Interviewer: The surface the binder covers is a patch of helices and loops on a YgiT-type zinc finger protein from Planctomycetota, possibly one domain of it. The binder is a nanobody, numbered sequentially along its chain.

The target sequence is MAEEITQQNTECCTGGHSEHLCYLISQGFHLSDEQEFIILIEDAEYRCDHCGRHAKSDANLCVPMRL

The starting nanobody is QVQLVESGGGLVQAGGSLRLSCAVSGRTSDIRQTGWFRQAPGKEREFVATIFTRSGHPLYADSVKGRFTISRDTAKNMVFLQMNSLKIEDTALYYCAVRDVSSRGPLGRAEEFAYWGQGTQVTVSS

Modelled complex:
């Protein structure tokens, strides 16, 4: 039973942070504003250590890690 | 160039309501997003709410969800912020801002917004 460090911001996972990809997807932003969403994920430089999503900016991720 | 004029601020009791308006003029065809930020004395500007031009999709800061509603009148190029259940901590200078096609960064960051109004003061009293 290792994985001790799964400290997560549950608000983000439930869509609590307005600019995070997990929140945007929970609100349907990736469907209603596909072009805007693509701009956020193209040429990704960061990966979320919680959900694995890629983004250009760490501002869009809950637990950003450099790629 | 885009010009922004806010109105509707004022003094209101806690629990009360106010509606802010933002009139947007100029090169409106390049606008991707219009939103509201606020700044209380001694604090950094804080994202409040935004609405995307193409879809009308709204986004809200956690602190205002369920109390504030952003909406628009596309025929008149106006964006509104309906503020209900106001709290003392909502006291701030409220800015309307526009993100245009030149921005490629994050959605709720003040530095990504190219045009700003002068602000309208909202003061909530007990």
């Amino acid at each position: 039973m290792a994985e001790e460090i799964t400290q997560q911001n549950t608000e983000c996972c439930t869509g609590g942070h307005s600019e995070h990809l997990c929140y945007l997807i929970s609100q349907g932003f990736h469907l209603s504003d596909e072009q805007e969403f693509i701009i956020l994920i193209e040429d990704a430089e960061y990966r979320c250590d919680h959900c694995g999503r890629h983004a250009k900016s760490d501002a869009n991720l809950c637990v950003p890690m450099r790629l | 160039q885009v010009q922004l004029v806010e109105s509707g601020g004022g003094l209101v009791q806690a629990g009360g309501s106010l509606r802010l308006s933002c009139a947007v003029s100029g090169r409106t065809s390049d606008i991707r997003q219009t939103g509201w930020f606020r700044q209380a004395p001694g604090k950094e500007r804080e994202f409040v709410a935004t609405i995307f031009t193409r879809s009308g999709h709204p986004l809200y800061a956690d602190s205002v969800k369920g109390r504030f509603t952003i909406s628009r009148d596309t025929a008149k190029n106006m964006v509104f912020l309906q503020m209900n259940s106001l709290k003392i901590e909502d006291t701030a200078l409220y800015y309307c801002a526009v993100r245009d096609v030149s921005s490629r960064g994050p959605l709720g960051r003040a530095e990504e917004f190219a045009y700003w109004g002068q602000g309208t003061q909202v003061t909530v009293s007990s």

Designer: Every structure and outcome here is computed, and none is measured. The starting nanobody has no reliable predicted placement on the target.

Interviewer: The first round is G108F. Is this variant predicted to be a stronger binder?

Designer: Yes, stronger. Replacing the binder's Gly108 in CDR3 puts a phenyl ring against the target's loop residues Ser18 and Glu19. Glycine has no side chain, so the ring plausibly supplies a missing anchor. This becomes the running best.

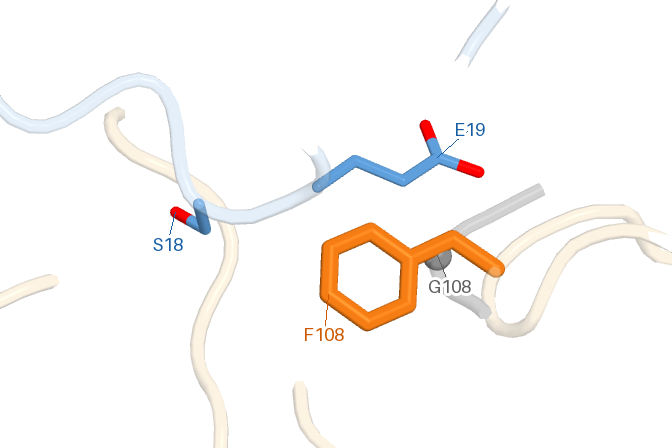
G108F beside target Ser18 and Glu19, with close-ups using gray for the old side chain, orange for the new and blue for the target. The close-ups each come from a single predicted structure, whose polar contacts are dashed; the text counts only contacts that most of the models share.

Interviewer: Should I expect G105Q, P106N and L107V to boost binding?

Designer: No, expect a decline. In CDR3, position 105 trades a glancing contact with target Leu40 for others with Ile39 and Lys56. Pro106 rests on target Ser57 and Ala59, whereas asparagine hydrogen-bonds to Asn60. Leu107 nestles against target Phe29 and Leu40, while valine only grazes that area. Binder Arg104 also leaves target Ile39. Lost packing probably outweighs the new bond.

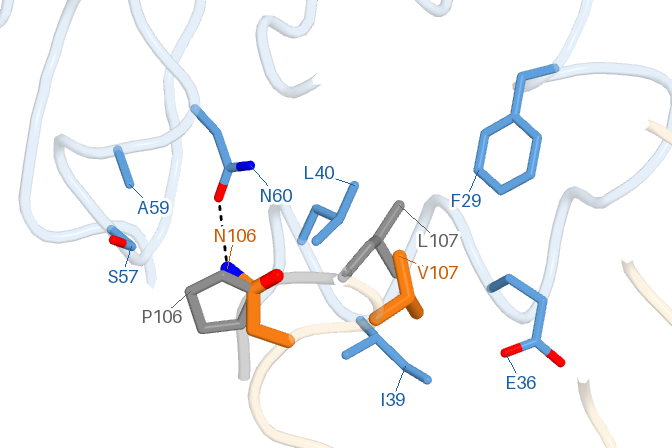
P106N and L107V with target Phe29, Glu36, Ile39, Leu40, Ser57, Ala59 and Asn60.

Interviewer: Is the L59F and F108L variant predicted to be stronger or weaker than the running best?

Designer: Much weaker, with no dependable pose. The binder's Leu59 in CDR2 ordinarily sits against target Leu24 and Phe29, where a ring might be too bulky. Meanwhile, position 108 loses its ring beside target Ser18 and Glu19. Either change could be responsible.

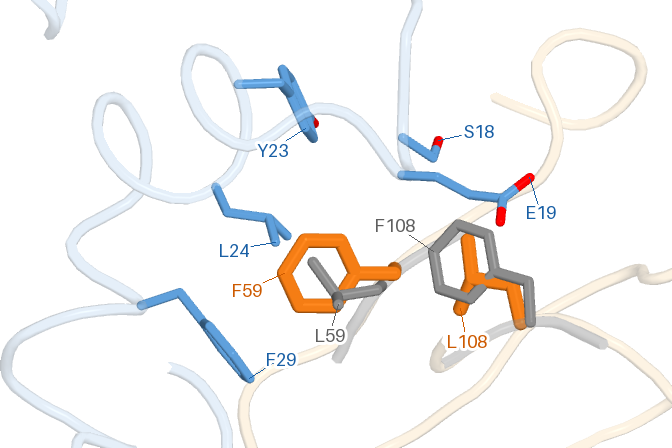
L59F and F108L with target Ser18, Glu19, Tyr23, Leu24 and Phe29.

Interviewer: Where do the predictions put F108L, E112Y and F113Y relative to the running best?

Designer: Behind it, again without a settled pose. The binder's Glu112 and Phe113 in CDR3 have no consistent target contact, so suspicion falls on losing the Phe108 ring. The tyrosines could still disturb the loop, though.

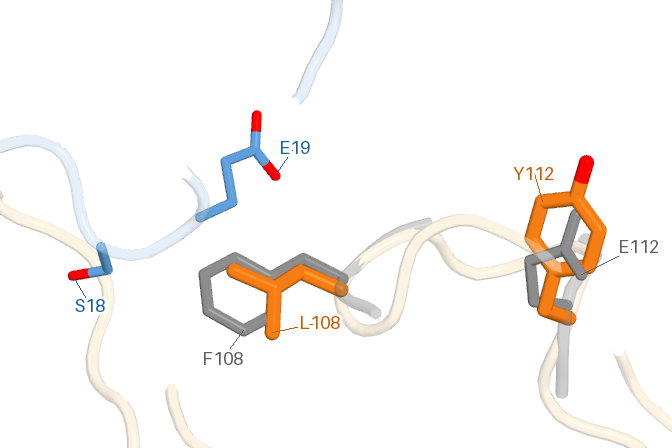
F108L and E112Y with target Ser18 and Glu19.

Interviewer: How would you characterise the impact of Q33N, H57F and A110P on the bound state?

Designer: It is predicted to be stabilised. The binder's His57 in CDR2 lies against target Gln27 and Phe29 and hydrogen-bonds to Ser32. Phenylalanine gives up that bond but covers Gly28 as well, suggesting that a nonpolar ring suits this spot. Positions 33 in CDR1 and 110 in CDR3 make no lasting contact before or after, but may shape their loops, so the credit stays shared. All three carry forward.

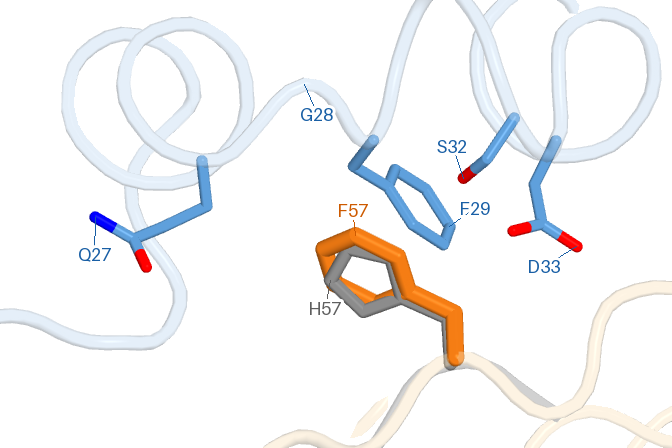
H57F with target Gln27, Gly28, Phe29, Ser32 and Asp33.

Interviewer: Does the R32K, F52W and S55N variant lose affinity?

Designer: Yes, predicted affinity drops sharply and the pose becomes uncertain. The binder's Arg32 in CDR1 normally forms a salt bridge with target Glu36. In CDR2, Phe52 lies against target Phe29, Asp33 and Glu36, while Ser55 touches Ser32 and hydrogen-bonds to Asp33. Lysine alters the bridge geometry and the other replacements add bulk, so any of them might spoil the fit.

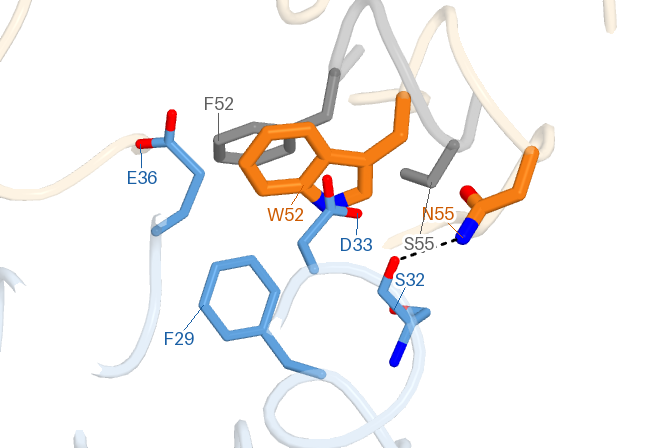
F52W and S55N with target Phe29, Ser32, Asp33 and Glu36.

Interviewer: Is the P58T and S103G variant a stronger binder in the predictions?

Designer: Yes, stronger, and it becomes the running best. Neither position 58 in CDR2 nor 103 in CDR3 touches the target consistently, before or after. Binder Lys65 even loses a hydrogen bond to target Tyr23, and binder Arg109 a salt bridge with Glu19. The contacts don't explain the gain, although both substitutions allow more backbone freedom, which might help the loops settle.

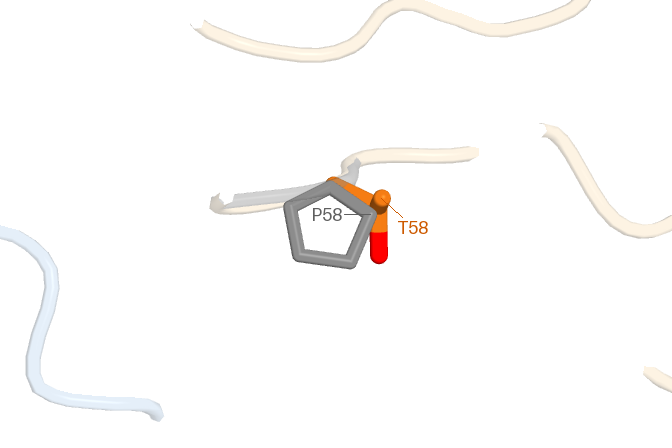
P58T, with no target residue near enough to be drawn.

Interviewer: Should I expect F57Y and L107F to boost binding?

Designer: No, expect a steep decline, with no clear placement. Binder Phe57 covers target Gln27 and Phe29, and Leu107 meets Phe29 and Leu40. Adding a hydroxyl to one and enlarging the other may crowd the target's Phe29, though their effects can't be separated.

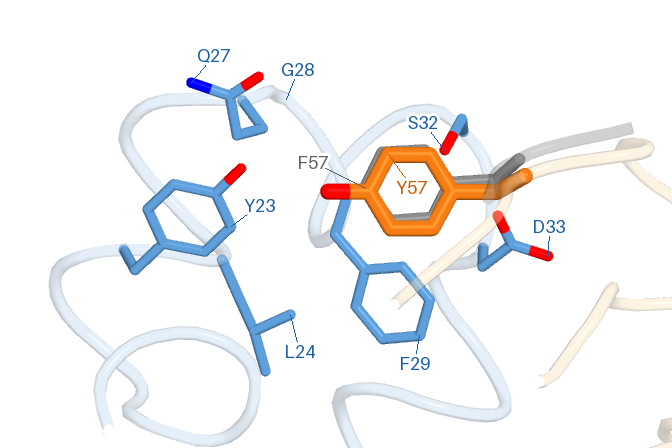
F57Y with target Tyr23, Leu24, Gln27, Gly28, Phe29, Ser32 and Asp33.

Interviewer: Is L107V alone predicted to be stronger or weaker than the running best?

Designer: Much weaker. Valine loses leucine's packing on target Phe29 and Leu40 and merely brushes Glu36. Nearby, binder Arg104 leaves target Ile39 and Pro106 leaves Ala59. Valine is hydrophobic too, but apparently too short to seat this stretch of CDR3.

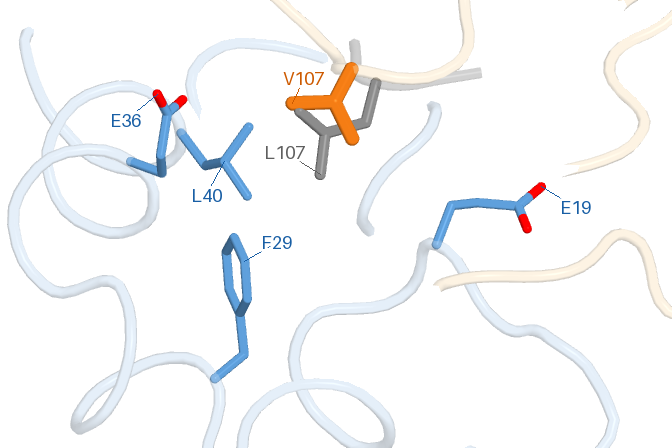
L107V with target Glu19, Phe29, Glu36 and Leu40.

Interviewer: Where does the L59M and F108Y variant stand in predicted binding?

Designer: Far behind the running best. Binder Leu59 now rests on target Tyr23 and Leu24, and methionine shifts to Leu24 and Phe29. Tyr108 meets target Glu19 and Ala59, losing phenylalanine's contact with Ser18 and its backbone hydrogen bond to Glu19. Binder Lys65 regains target Tyr23, but Asp62 loses its bond to Ser18 and Arg104 leaves Ile39. These conservative changes seem to loosen the grip on the target's Ser18 loop.

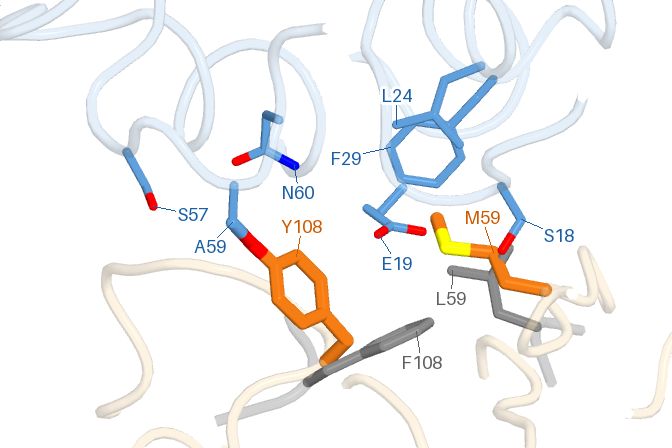
F108Y and L59M with target Ser18, Glu19, Leu24, Phe29, Ser57, Ala59 and Asn60.

Interviewer: What is the impact of F52H on the bound state?

Designer: It is predicted to be strongly destabilised, leaving no trustworthy pose. Binder Phe52 spans target Phe29, Asp33 and Glu36. Histidine keeps a ring, but a smaller, more polar one. Despite the neighbouring acids, this site appears to favor phenylalanine's broad nonpolar face.

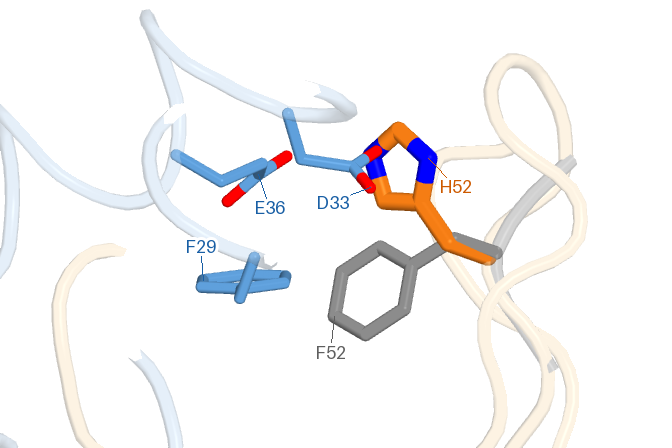
F52H laid onto the earlier design's pose, with target Phe29, Asp33 and Glu36.

Interviewer: Does the S55G and P106L variant lose affinity?

Designer: Yes, the predicted loss is large. Gly55 still bonds to target Asp33 through the backbone but loses serine's contact with Ser32. Leu106 only skims target Glu19, Ser57 and Ala59, whereas proline sits snugly on the latter two. Binder Arg32 gains packing on target Glu36, and Phe57 on Leu24. However, binder Asp62 loses target Ser18, and Arg104 loses Ile39 and its salt bridge with Glu42. Proline's rigidity may help position CDR3.

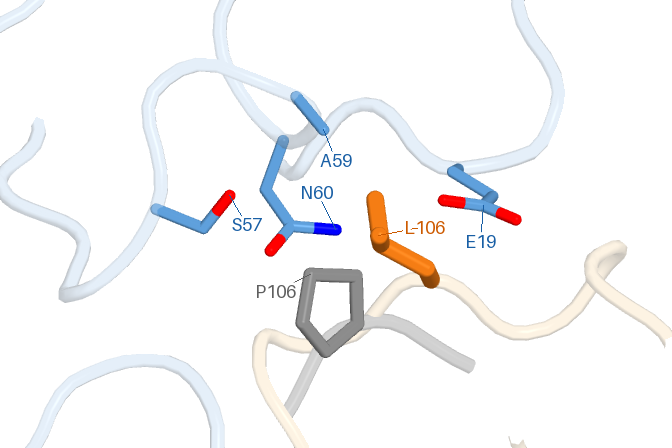
P106L with target Glu19, Ser57, Ala59 and Asn60.

Interviewer: Is the R32K and P106M variant predicted to bind more strongly?

Designer: No, far more weakly. Lys32 keeps the charge but loses arginine's salt bridge with target Glu36, scarcely reaching it. Met106, like leucine, makes only glancing contacts. Binder Arg104 loses target Ile39 and its backbone bond to Lys56, and Phe108 loses its backbone bond to Glu19. Binder Lys65 bonds to target Tyr23 again, evidently without compensating.

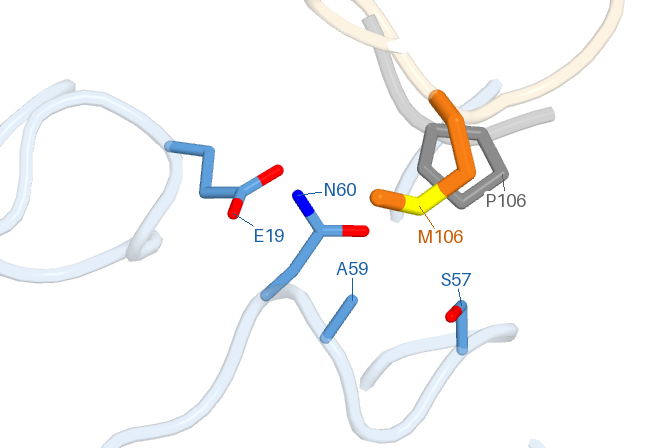
P106M with target Glu19, Ser57, Ala59 and Asn60.

Interviewer: Should I expect F52Q, F57L and F108L to boost binding?

Designer: No, expect a major decline and no credible pose. The binder loses both CDR2 rings around target Phe29 and the CDR3 ring against Ser18 and Glu19. Glutamine is polar and leucine lacks a flat face, so poorer packing is likely, though I can't apportion the loss.

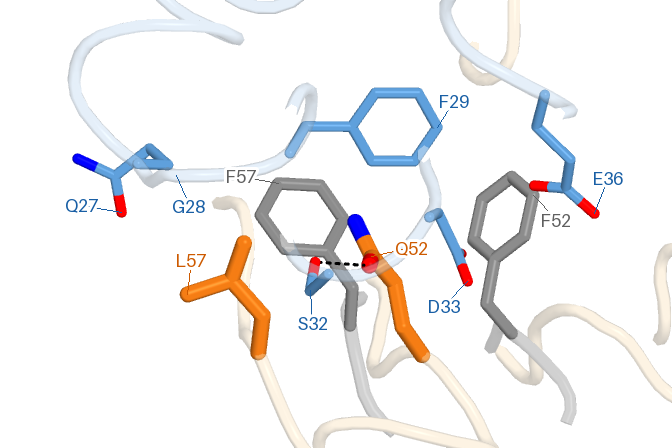
F57L and F52Q with target Gln27, Gly28, Phe29, Ser32, Asp33 and Glu36.

Interviewer: Is the S55D and R99H variant stronger or weaker than the running best?

Designer: Much weaker in the predictions, with its placement unresolved. Aspartate puts a negative charge where binder Ser55 bonds to target Asp33. In CDR3, Arg99 forms a salt bridge with target Glu36, which a shorter, mostly neutral histidine is unlikely to keep. Both changes look ill-suited to this acidic stretch.

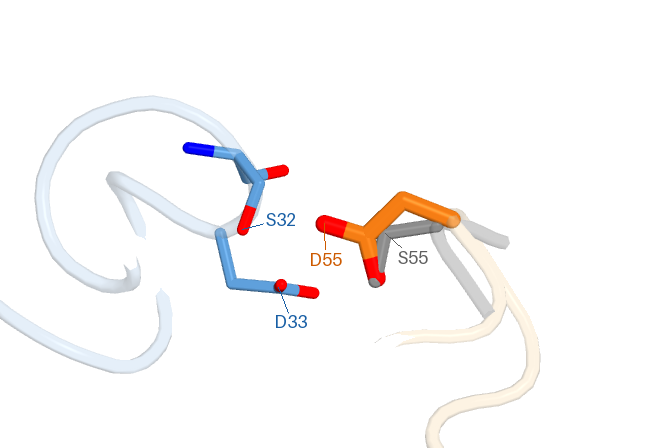
S55D laid onto the earlier design's pose, with target Ser32 and Asp33.

Interviewer: Where do the predictions place F52S, F57I and R104N against the running best?

Designer: Far behind, without a convincing pose. The binder again loses both rings around target Phe29. Arg104 normally leans on target Ile39, pairs with Glu42 and makes a backbone bond to Lys56. Asparagine removes the like-charge pairing with that lysine, but also arginine's reach and salt bridge. Any of these losses could contribute.

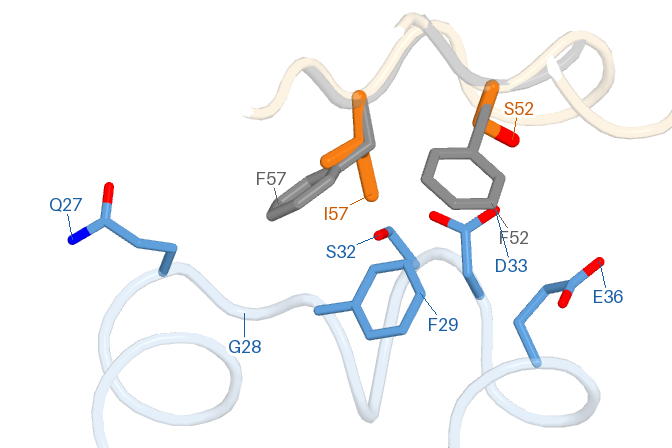
F57I and F52S laid onto the earlier design's pose, with target Gln27, Gly28, Phe29, Ser32, Asp33 and Glu36.

Interviewer: How would you characterise the impact of S55L on the bound state?

Designer: It is greatly destabilised in the model. Leucine still touches target Ser32 but cannot make serine's side-chain hydrogen bond to Asp33, and binder Arg104 leaves target Ile39. Elsewhere, binder Arg32 gains packing on target Glu36, Lys65 bonds to Tyr23 and Arg109 pairs with Glu19. Those gains fall short, suggesting that a small polar side chain matters here.

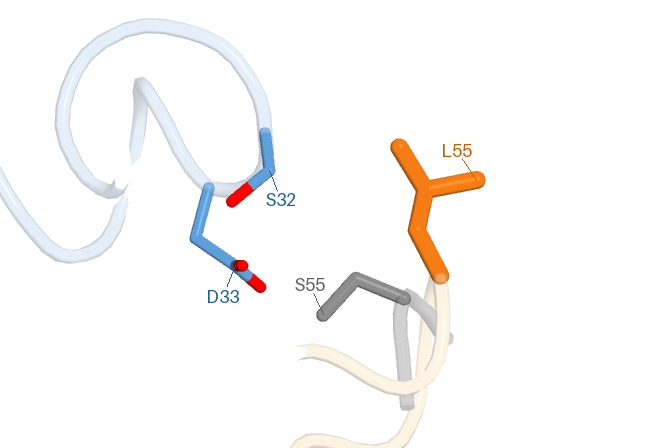
S55L with target Ser32 and Asp33.

Interviewer: Which design comes out best overall?

Designer: The one from round seven, carrying Q33N, H57F, P58T, S103G, G108F and A110P. It is predicted to bind far better than the start, with moderate confidence in the interface.

Its sequence is QVQLVESGGGLVQAGGSLRLSCAVSGRTSDIRNTGWFRQAPGKEREFVATIFTRSGFTLYADSVKGRFTISRDTAKNMVFLQMNSLKIEDTALYYCAVRDVSGRGPLFRPEEFAYWGQGTQVTVSS

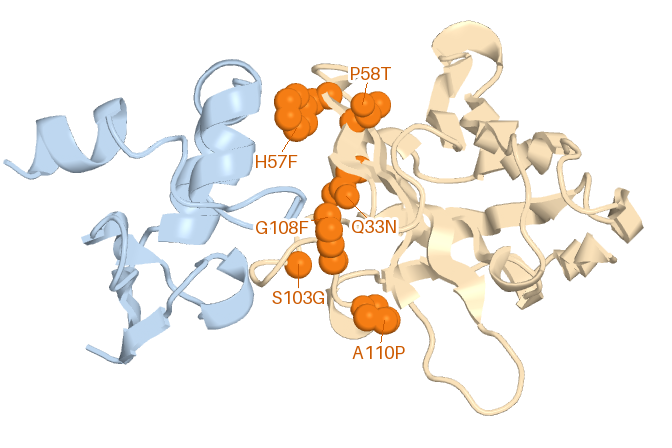
The final complex, with the target pale blue, the binder pale orange and side chains that differ from the start as orange spheres.

Interviewer: What does this target want from a binder?

Designer: The predictions favor close nonpolar packing around the target's Phe29, supplied by the binder's Phe52, Phe57 and Leu107, with Leu59 against target Tyr23 and Leu24. They favor phenylalanine at 108 against target Ser18 and Glu19, with framework Tyr60, Asp62 and Lys65 also bonding to Ser18, and a compact proline at 106 against target Ser57 and Ala59.

For the target's acids, they favor binder Arg32 and Arg99 at Glu36, Arg104 at Glu42, and Ser55 at Asp33. The clearest things to avoid, each tested alone, are histidine at 52, valine at 107 and leucine at 55. The other preferences rest largely on combined substitutions and are less certain, but they argue against assuming that a similar side chain will fit equally well.